Side-chain requirements of a minibinder for a Janthinobacterium lipocalin-like protein

The site on this lipocalin-like domain-containing protein from Janthinobacterium posed a mixed chemical problem. Its loops and strands placed hydrophobic side chains beside charges of both signs and polar backbone groups, so a binder had to cover nonpolar surface while accommodating groups that normally face water. The starting design was a helical minibinder of 93 residues.

Target sequence: MKKLLLGALAACCSLHASAAPVEDFIGTWKLERTTVPNYVVIKQEGERLVALRYTRNVLTNKITEPRFPASYAHGDVTIAAGETVIEARSVNDVATVTMLAEAYKKISSSTAAPTS

Starting binder sequence: MSKEELAKRFKERYGIDNEVLYEFKRIVQNPEKIREMIKNFVSITSKEAGWSLDKAVKVLREMLGFYKEQGDVSDENIKEFLKNLEEVKKELQ

Modelled complex:
């Protein structure tokens, strides 16, 4: 019993070898299916990654762009965003970004501040 | 229906989150900025999602209705908001 479970876990671990490179995550990601400005920007600063979550409040026009430390390992970008979980990970060798199960689409490799 | 369920419907239908709903309530309760809020909402949703003026106005009325059902806005708040909404709608047509 234990040997079979360990064997199954080892076979599942082979999927972790399929990884999007860090460059696929770097850029501007726009929340799909939204009517409000909402972006995640992943950028390289020196030897570290930073994630910024840009939002524009549609009522006050106030922009917020909180900044989170991030790191890349094995096809995943770990973003230290506290209670708001931003997941940047490889799925079938493709970089994906989600927040609370809502998907973002990469719209540019540019890391400049979003204009909308 | 519960506050959480109603807020979820706004998110699902319109992509409007709780931060926007909370900010809407605050402005309706303190009406000095109502006109600015309406203009921002119309302008930004038009640019971001292609919403017509009529759709933006409809959604603003629905947000007001949400807080009316909760008892969170007074009759005076409602009256002032609707007055400003009609004035801004005319201005932007």
């Amino acid at each position: 019993m234990k040997k079979l479970l360990l064997g199954a876990l080892a076979a599942c671990c082979s999927l972790h070898a399929s990884a999007a490179p860090v460059e696929d995550f770097i850029g501007t990601w726009k929340l799909e299916r939204t009517t409000v400005p909402n972006y995640v920007v992943i950028k390289q600063e020196g030897e570290r990654l930073v994630a910024l979550r840009y939002t524009r409040n549609v009522l006050t026009n106030k922009i917020t762009e909180p900044r989170f430390p991030a790191s890349y390992a094995h096809g995943d970008v770990t973003i230290a965003a506290g209670e708001t979980v931003i997941e940047a990970r490889s799925v079938n060798d493709v970089a994906t970004v989600t927040m609370l199960a809502e998907a973002y689409k990469k719209i540019s490799s540019s890391t400049a501040a979003p204009t909308s | 229906m519960s506050k959480e369920e109603l807020a979820k419907r706004f998110k699902e239908r319109y992509g409007i989150d709780n931060e926007v709903l909370y900010e809407f309530k605050r402005i309706v309760q303190n009406p000095e900025k109502i006109r600015e809020m309406i203009k921002n909402f119309v302008s930004i949703t038009s640019k971001e999602a292609g919403w017509s003026l009529d759709k933006a106005v409809k959604v603003l009325r629905e947000m007001l209705g949400f807080y009316k059902e909760q008892g969170d806005v007074s009759d005076e708040n409602i009256k002032e908001f609707l007055k400003n909404l009609e004035e801004v709608k005319k201005e932007l047509q």

All structures and outcomes described here were predicted by computation, and none was checked by experiment. Each variant was made by mutating the current lead, initially the starting design, and was compared with it.

At the start, binder helices 2 and 3 gathered around target Val58 and Leu59. The end of helix 3 and the following loop lay against target Thr35, while binder Lys11 and Glu48 formed salt bridges with target Glu102 and Lys30, respectively.

Mutation of methionine 37 to phenylalanine, in helix 3, left predicted binding about the same. The methionine had rested on target Leu59, and the ring reached target Val58 as well. However, the binder shifted and its Val20 lost both residues, so gains and losses may have cancelled. The mutation was not kept.

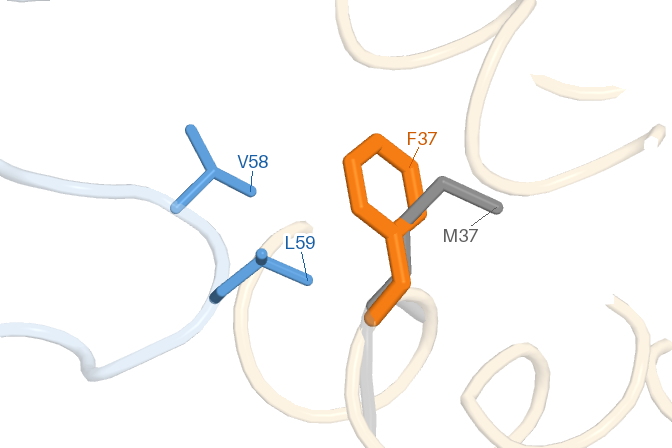
Methionine 37 to phenylalanine, with the old side chain in gray, the new one in orange, and target Val58 and Leu59 in blue. Here and below, any dashes link polar atoms that lie close in one sampled model; the text follows the consensus of the predictions, so the two can differ.

A variant combining isoleucine 27 to methionine and isoleucine 44 to phenylalanine came out behind in the prediction. Binder Ile27, in helix 2, had only grazed the target, whereas Ile44, in helix 3, sat among target Pro37, Arg56, Val58 and Asn61. A ring may have been too bulky there, but the variant could not be placed reliably and the two effects were not separated.

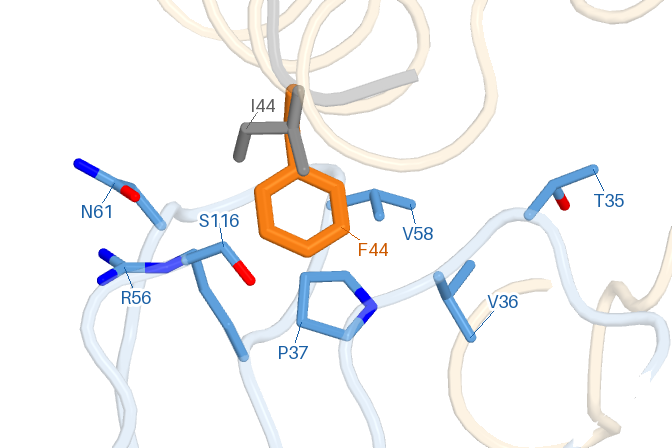
Isoleucine 44 to phenylalanine, overlaid on the earlier pose near target Pro37, Arg56, Val58 and Asn61.

With lysine 11 to glutamate and glycine 15 to serine, the binder was predicted to bind more weakly. The charge reversal in helix 1 put an acid where lysine had paired with target Glu102, and serine added a side chain to a loop skimming target Thr35. Either could have been responsible, and no dependable structure emerged.

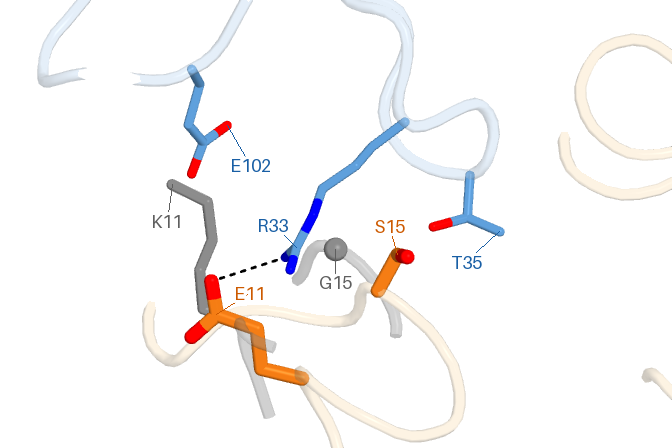
Lysine 11 to glutamate and glycine 15 to serine, with target Arg33, Thr35 and Glu102.

Changing tyrosine 14 to isoleucine and glutamate 36 to aspartate put the design behind in the prediction. Binder Tyr14, in helix 1, had made a backbone hydrogen bond with target Thr35, while Glu36, in helix 3, hardly reached target Leu59. The new contacts were uncertain, and neither mutation could be singled out.

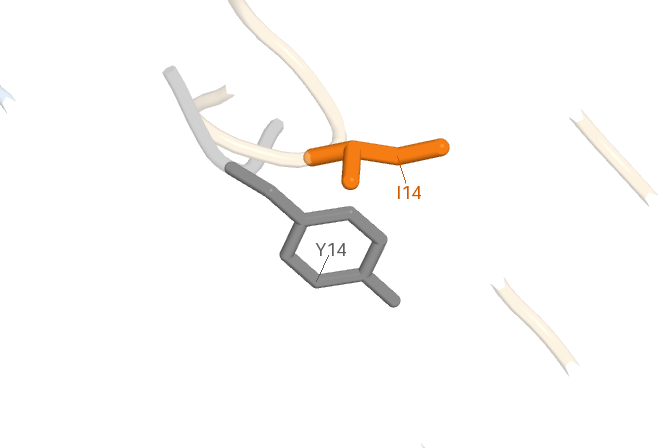
Tyrosine 14 to isoleucine, with no target residue near enough to be drawn.

The single mutation of isoleucine 44 to serine gave weaker predicted binding. Although the variant's placement was unclear, a small polar side chain probably could not fill the space that isoleucine had occupied between target Pro37, Arg56, Val58 and Asn61.

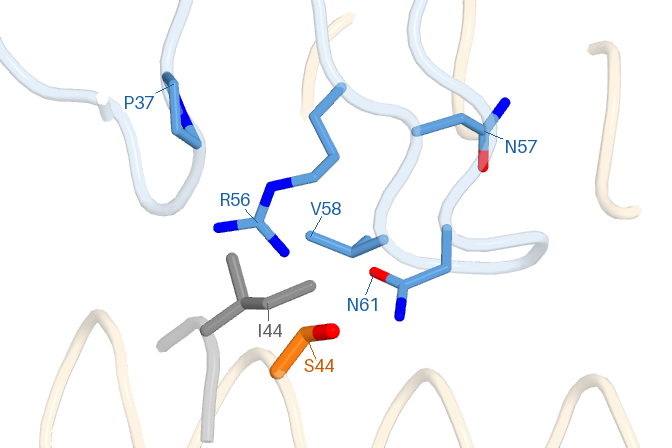
Isoleucine 44 to serine, among target Pro37, Arg56, Val58 and Asn61.

Glutamate 48 to aspartate, together with tyrosine 67 to phenylalanine, made no appreciable difference to the prediction. The shorter acid in helix 3 kept the salt bridge to target Lys30 and a hydrogen bond to target Ser116, but withdrew from target Thr35 and Val36. Binder position 67, in helix 4, had no persistent target contact in either form. Neither mutation was retained.

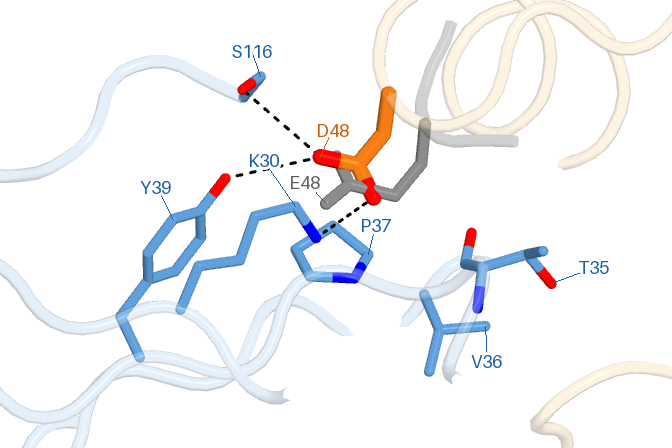
Glutamate 48 to aspartate, with target Lys30, Thr35, Val36, Pro37 and Ser116.

The tyrosine 14 to arginine variant was predicted to bind more weakly. The original bond to target Thr35 involved the backbone, and the variant had no well-defined pose, so the contacts did not explain the result. The aromatic ring may have helped to hold this part of the binder in shape.

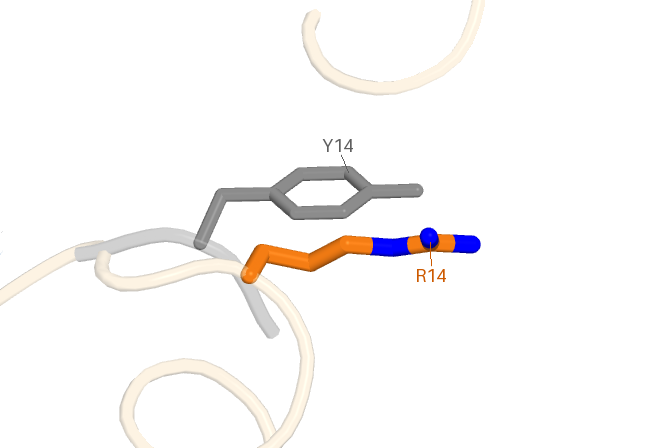
Tyrosine 14 to arginine, with no target residue within drawing range.

Asparagine 40 to leucine, combined with isoleucine 44 to serine, came out behind in the prediction. Binder Asn40, in helix 3, had hydrogen-bonded to the backbone of target Leu59, which a leucine side chain cannot do. The new arrangement was unresolved, and because Ser44 was unfavorable alone, any cost of the leucine remained unknown.

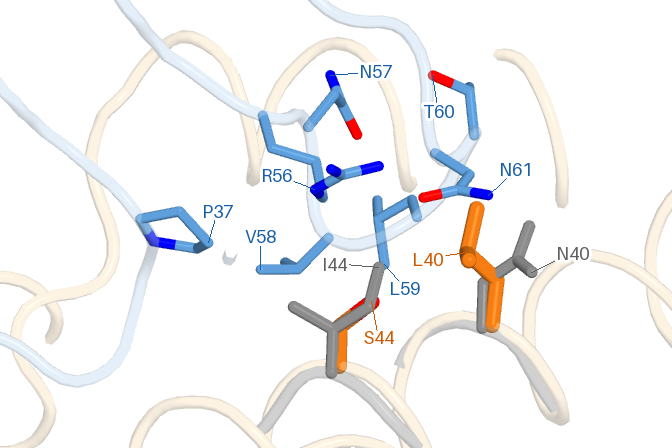
Asparagine 40 to leucine and isoleucine 44 to serine, overlaid on the earlier pose near target Arg56, Val58, Leu59 and Asn61.

Pairing glutamate 36 to asparagine with alanine 49 to threonine weakened predicted binding. Binder Glu36 was peripheral, but Ala49, in helix 3, lay directly against target Thr35. A branched side chain might have crowded that contact, though this was not tested alone and no reliable model showed it.

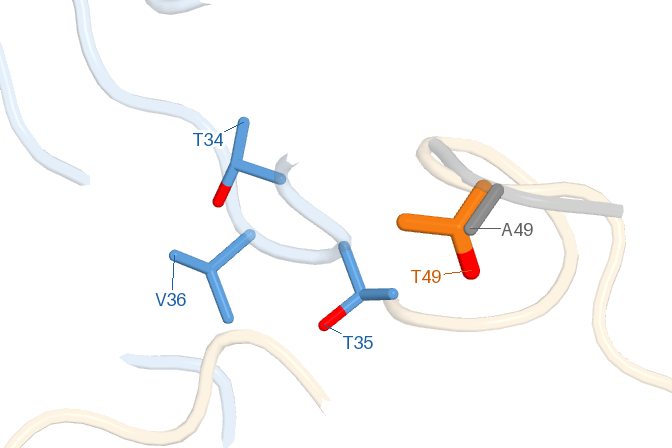
Alanine 49 to threonine, overlaid on the earlier pose beside target Thr34, Thr35 and Val36.

Glutamate 36 to methionine came out level with the current lead in the prediction. Both side chains merely brushed target Leu59, suggesting that a hydrophobic residue had little to bury there. Elsewhere, binder Lys11 and Gly15 gained bonds to the target backbone while Glu48 lost its salt bridge. The starting design remained the current lead.

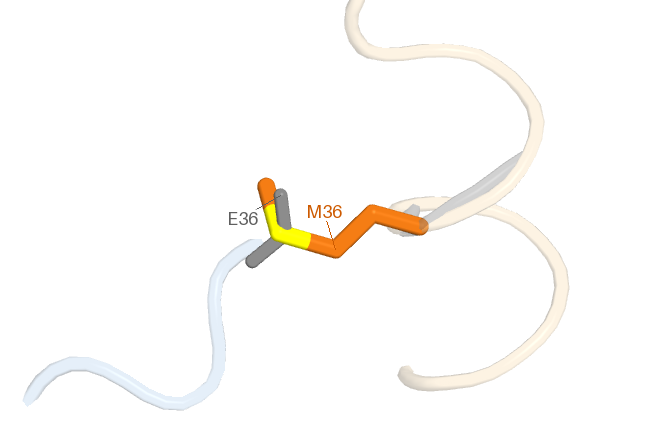
Glutamate 36 to methionine, with no target residue close enough to appear.

The glutamate 48 to lysine variant was predicted to bind more tightly and became the current lead. Lysine gave up the links to target Lys30 and Ser116 and retained packing only against target Val36. Meanwhile, binder Lys11 left target Glu102 for target Leu31 and the backbone of Glu32, and binder Gly15 formed a backbone-to-backbone hydrogen bond with target Thr35. The benefit may have come from this wider adjustment, although similar bonds had appeared in variants that gained nothing.

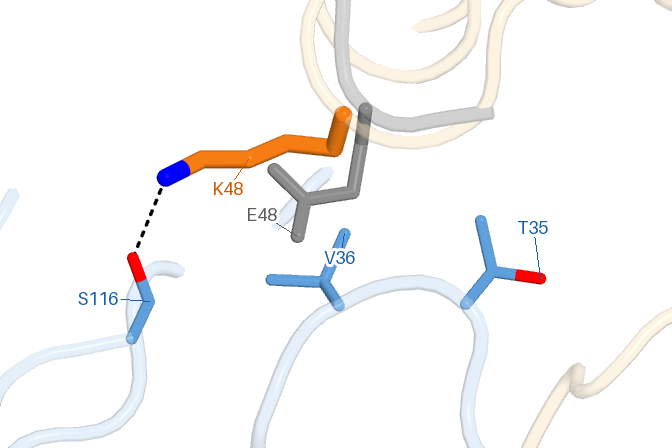
Glutamate 48 to lysine, with target Thr35, Val36 and Ser116.

Mutating asparagine 18 to alanine put the design far behind in the prediction. In the current lead, this helix 2 residue lay against target Leu100 and Glu102, with hydrogen bonds to both. The variant had no trustworthy pose, but a methyl group was probably too small to maintain the packing.

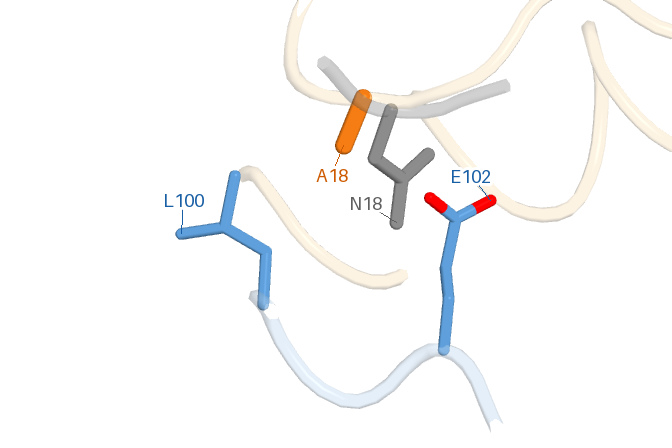
Asparagine 18 to alanine, beside target Leu100 and Glu102.

Glutamate 23 to glutamine, also in helix 2, led to weaker predicted binding. The glutamate had leaned on target Leu59, whereas the amide made only glancing contact with target Asn57 and Leu59. Binder Glu19 also lost a hydrogen bond to target Asn38. New packing of binder Ile27 and Asn40 against target Leu59 apparently did not compensate.

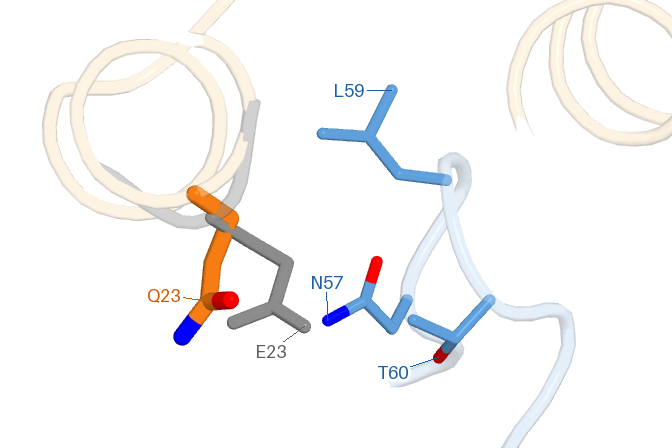
Glutamate 23 to glutamine, with target Asn57, Leu59 and Thr60.

Aspartate 17 to threonine, together with glutamate 23 to glutamine, came out ahead in the prediction, and both mutations were carried forward. In its loop, binder Asp17 had touched target Leu31 and Thr34 and bonded to target Asn38, but lay near the like charge of target Glu102. Threonine kept the Thr34 contact without that charge. Binder Gln23 now bonded to target Asn57, and binder Arg26 paired with target Glu83. Since the glutamine alone had been unfavorable, the gain pointed to Thr17, plausibly through relief of repulsion.

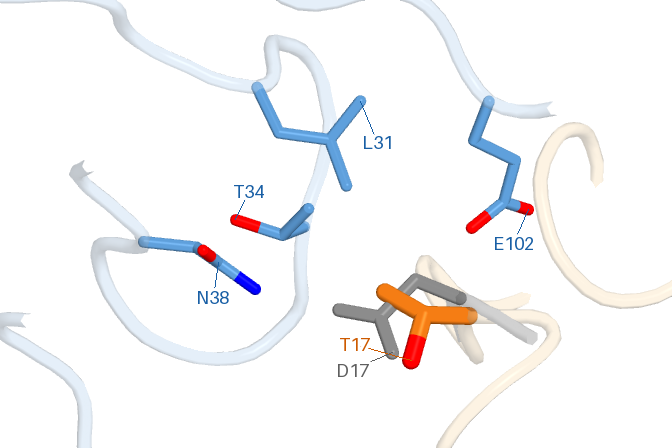
Aspartate 17 to threonine, with target Leu31, Thr34, Asn38 and Glu102.

With glutamine 23 to aspartate, the binder was predicted to bind more tightly, making this variant the current lead. Both residues hydrogen-bonded to target Asn57, and the salt bridge from binder Arg26 disappeared, so the contacts offered no clear explanation. A short, charged acceptor may have made the same bond more favorably.

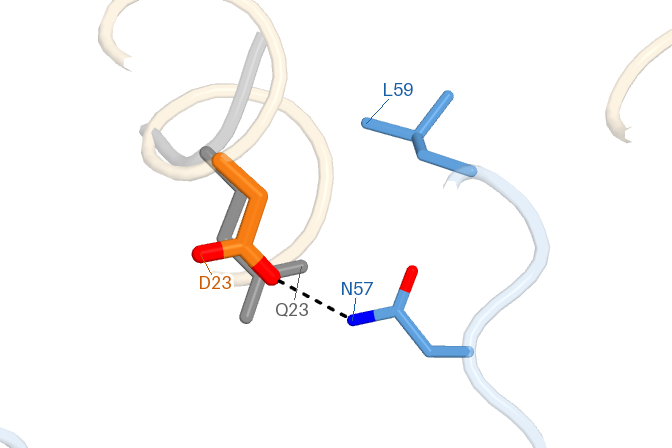
Glutamine 23 to aspartate, beside target Asn57 and Leu59.

Aspartate 23 to isoleucine fell behind in the prediction. The mutation exchanged the hydrogen bond to target Asn57 for packing against target Leu59, which binder Ile27 in turn ceased to contact. A polar interaction thus seemed to have been lost for little net hydrophobic gain.

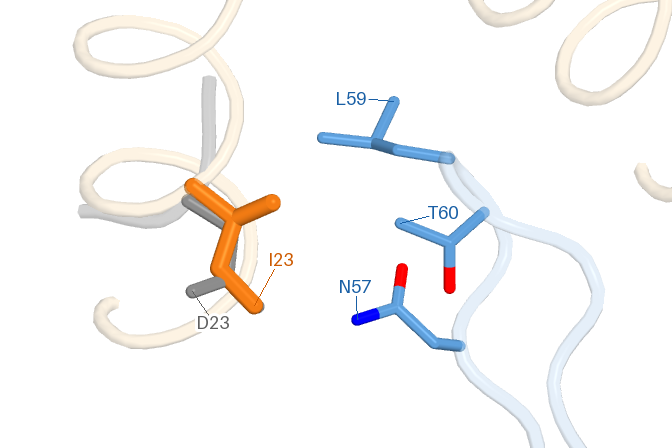
Aspartate 23 to isoleucine, with target Asn57, Leu59 and Thr60.

Asparagine 18 to arginine left predicted binding essentially unchanged and was not adopted. Arginine lost the hydrogen bond to the backbone of target Leu100, but preserved the packing against target Leu100 and Glu102 and the backbone bond to the latter. Taken with the alanine result, this suggested that covering the patch mattered more than the particular side-chain bond.

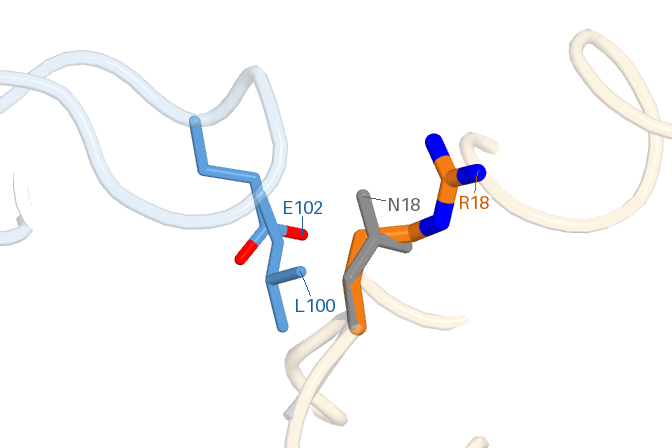
Asparagine 18 to arginine, beside target Leu100 and Glu102.

The phenylalanine 24 to leucine variant was predicted to bind more weakly. Neither side chain at this helix 2 position made much contact with target Leu59, yet binder Asn40 lost a hydrogen bond to the backbone of target Thr60. The ring may have acted indirectly, by supporting the arrangement of the helices.

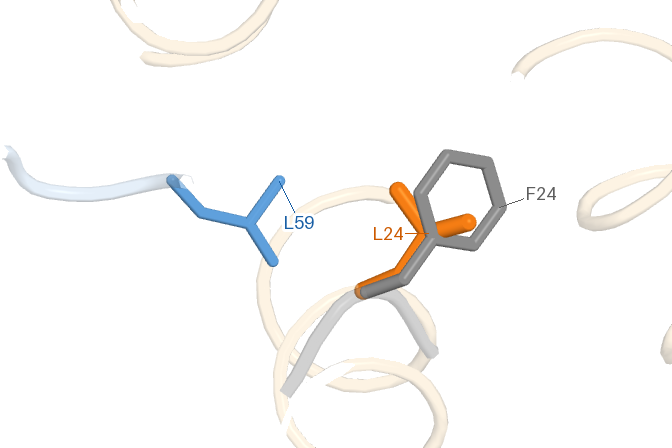
Phenylalanine 24 to leucine, near target Leu59.

Threonine 17 to aspartate came out far behind in the prediction. The acid kept the contact with target Leu31 and regained the bond to target Asn38, but lost target Thr34 and again sat close to target Glu102. This reversal isolated position 17 and supported the inference that repulsion there outweighed an added hydrogen bond.

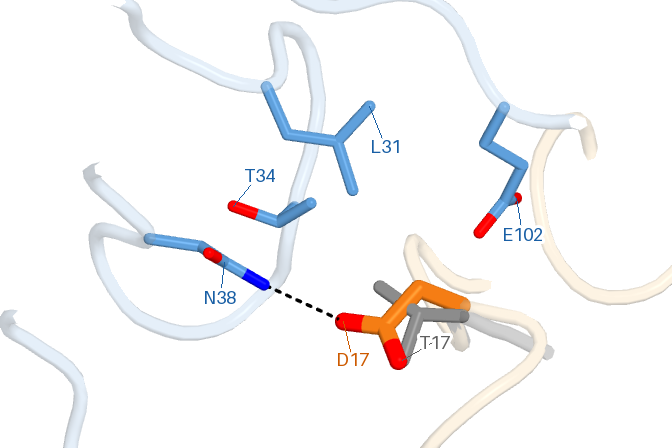
Threonine 17 to aspartate, with target Leu31, Thr34, Asn38 and Glu102.

The best design overall carried aspartate 17 to threonine, glutamate 23 to aspartate and glutamate 48 to lysine. It came out far ahead of the start in the prediction, with a confidently modelled interface.

Final binder sequence: MSKEELAKRFKERYGITNEVLYDFKRIVQNPEKIREMIKNFVSITSKKAGWSLDKAVKVLREMLGFYKEQGDVSDENIKEFLKNLEEVKKELQ

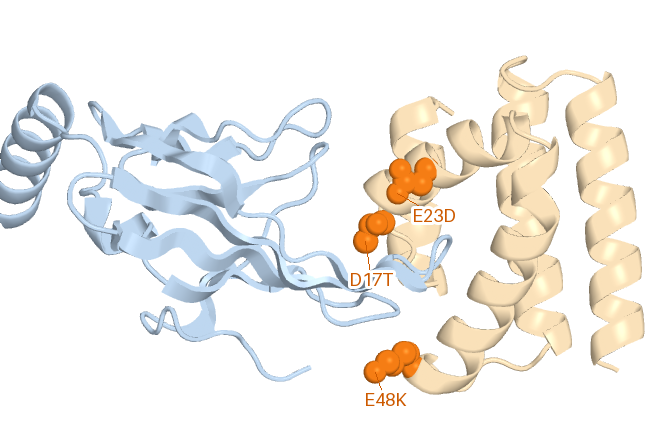
The final complex, with the target in pale blue, the binder in pale orange and the side chains that differ from the start as orange spheres.

Overall, the predictions favored a hydrophobic center bordered by hydrogen bonds. Binder Val20, Ile27, Met37, Phe41 and Ile44 covered the target's Val58 and Leu59 patch, while binder Lys11, Gly15, Asn40 and Phe41 bonded to the target backbone and binder Glu19 paired with target Arg53. The preferred binder had uncharged threonine at position 17, a residue at 18 large enough to cover target Leu100 and Glu102, aspartate at 23 facing target Asn57, and lysine rather than an acid at 48. It also kept its aromatic residues at 14 and 24. The predictions weighed most heavily against aspartate at 17 and alanine at 18, and also disfavored serine at 44 and isoleucine at 23.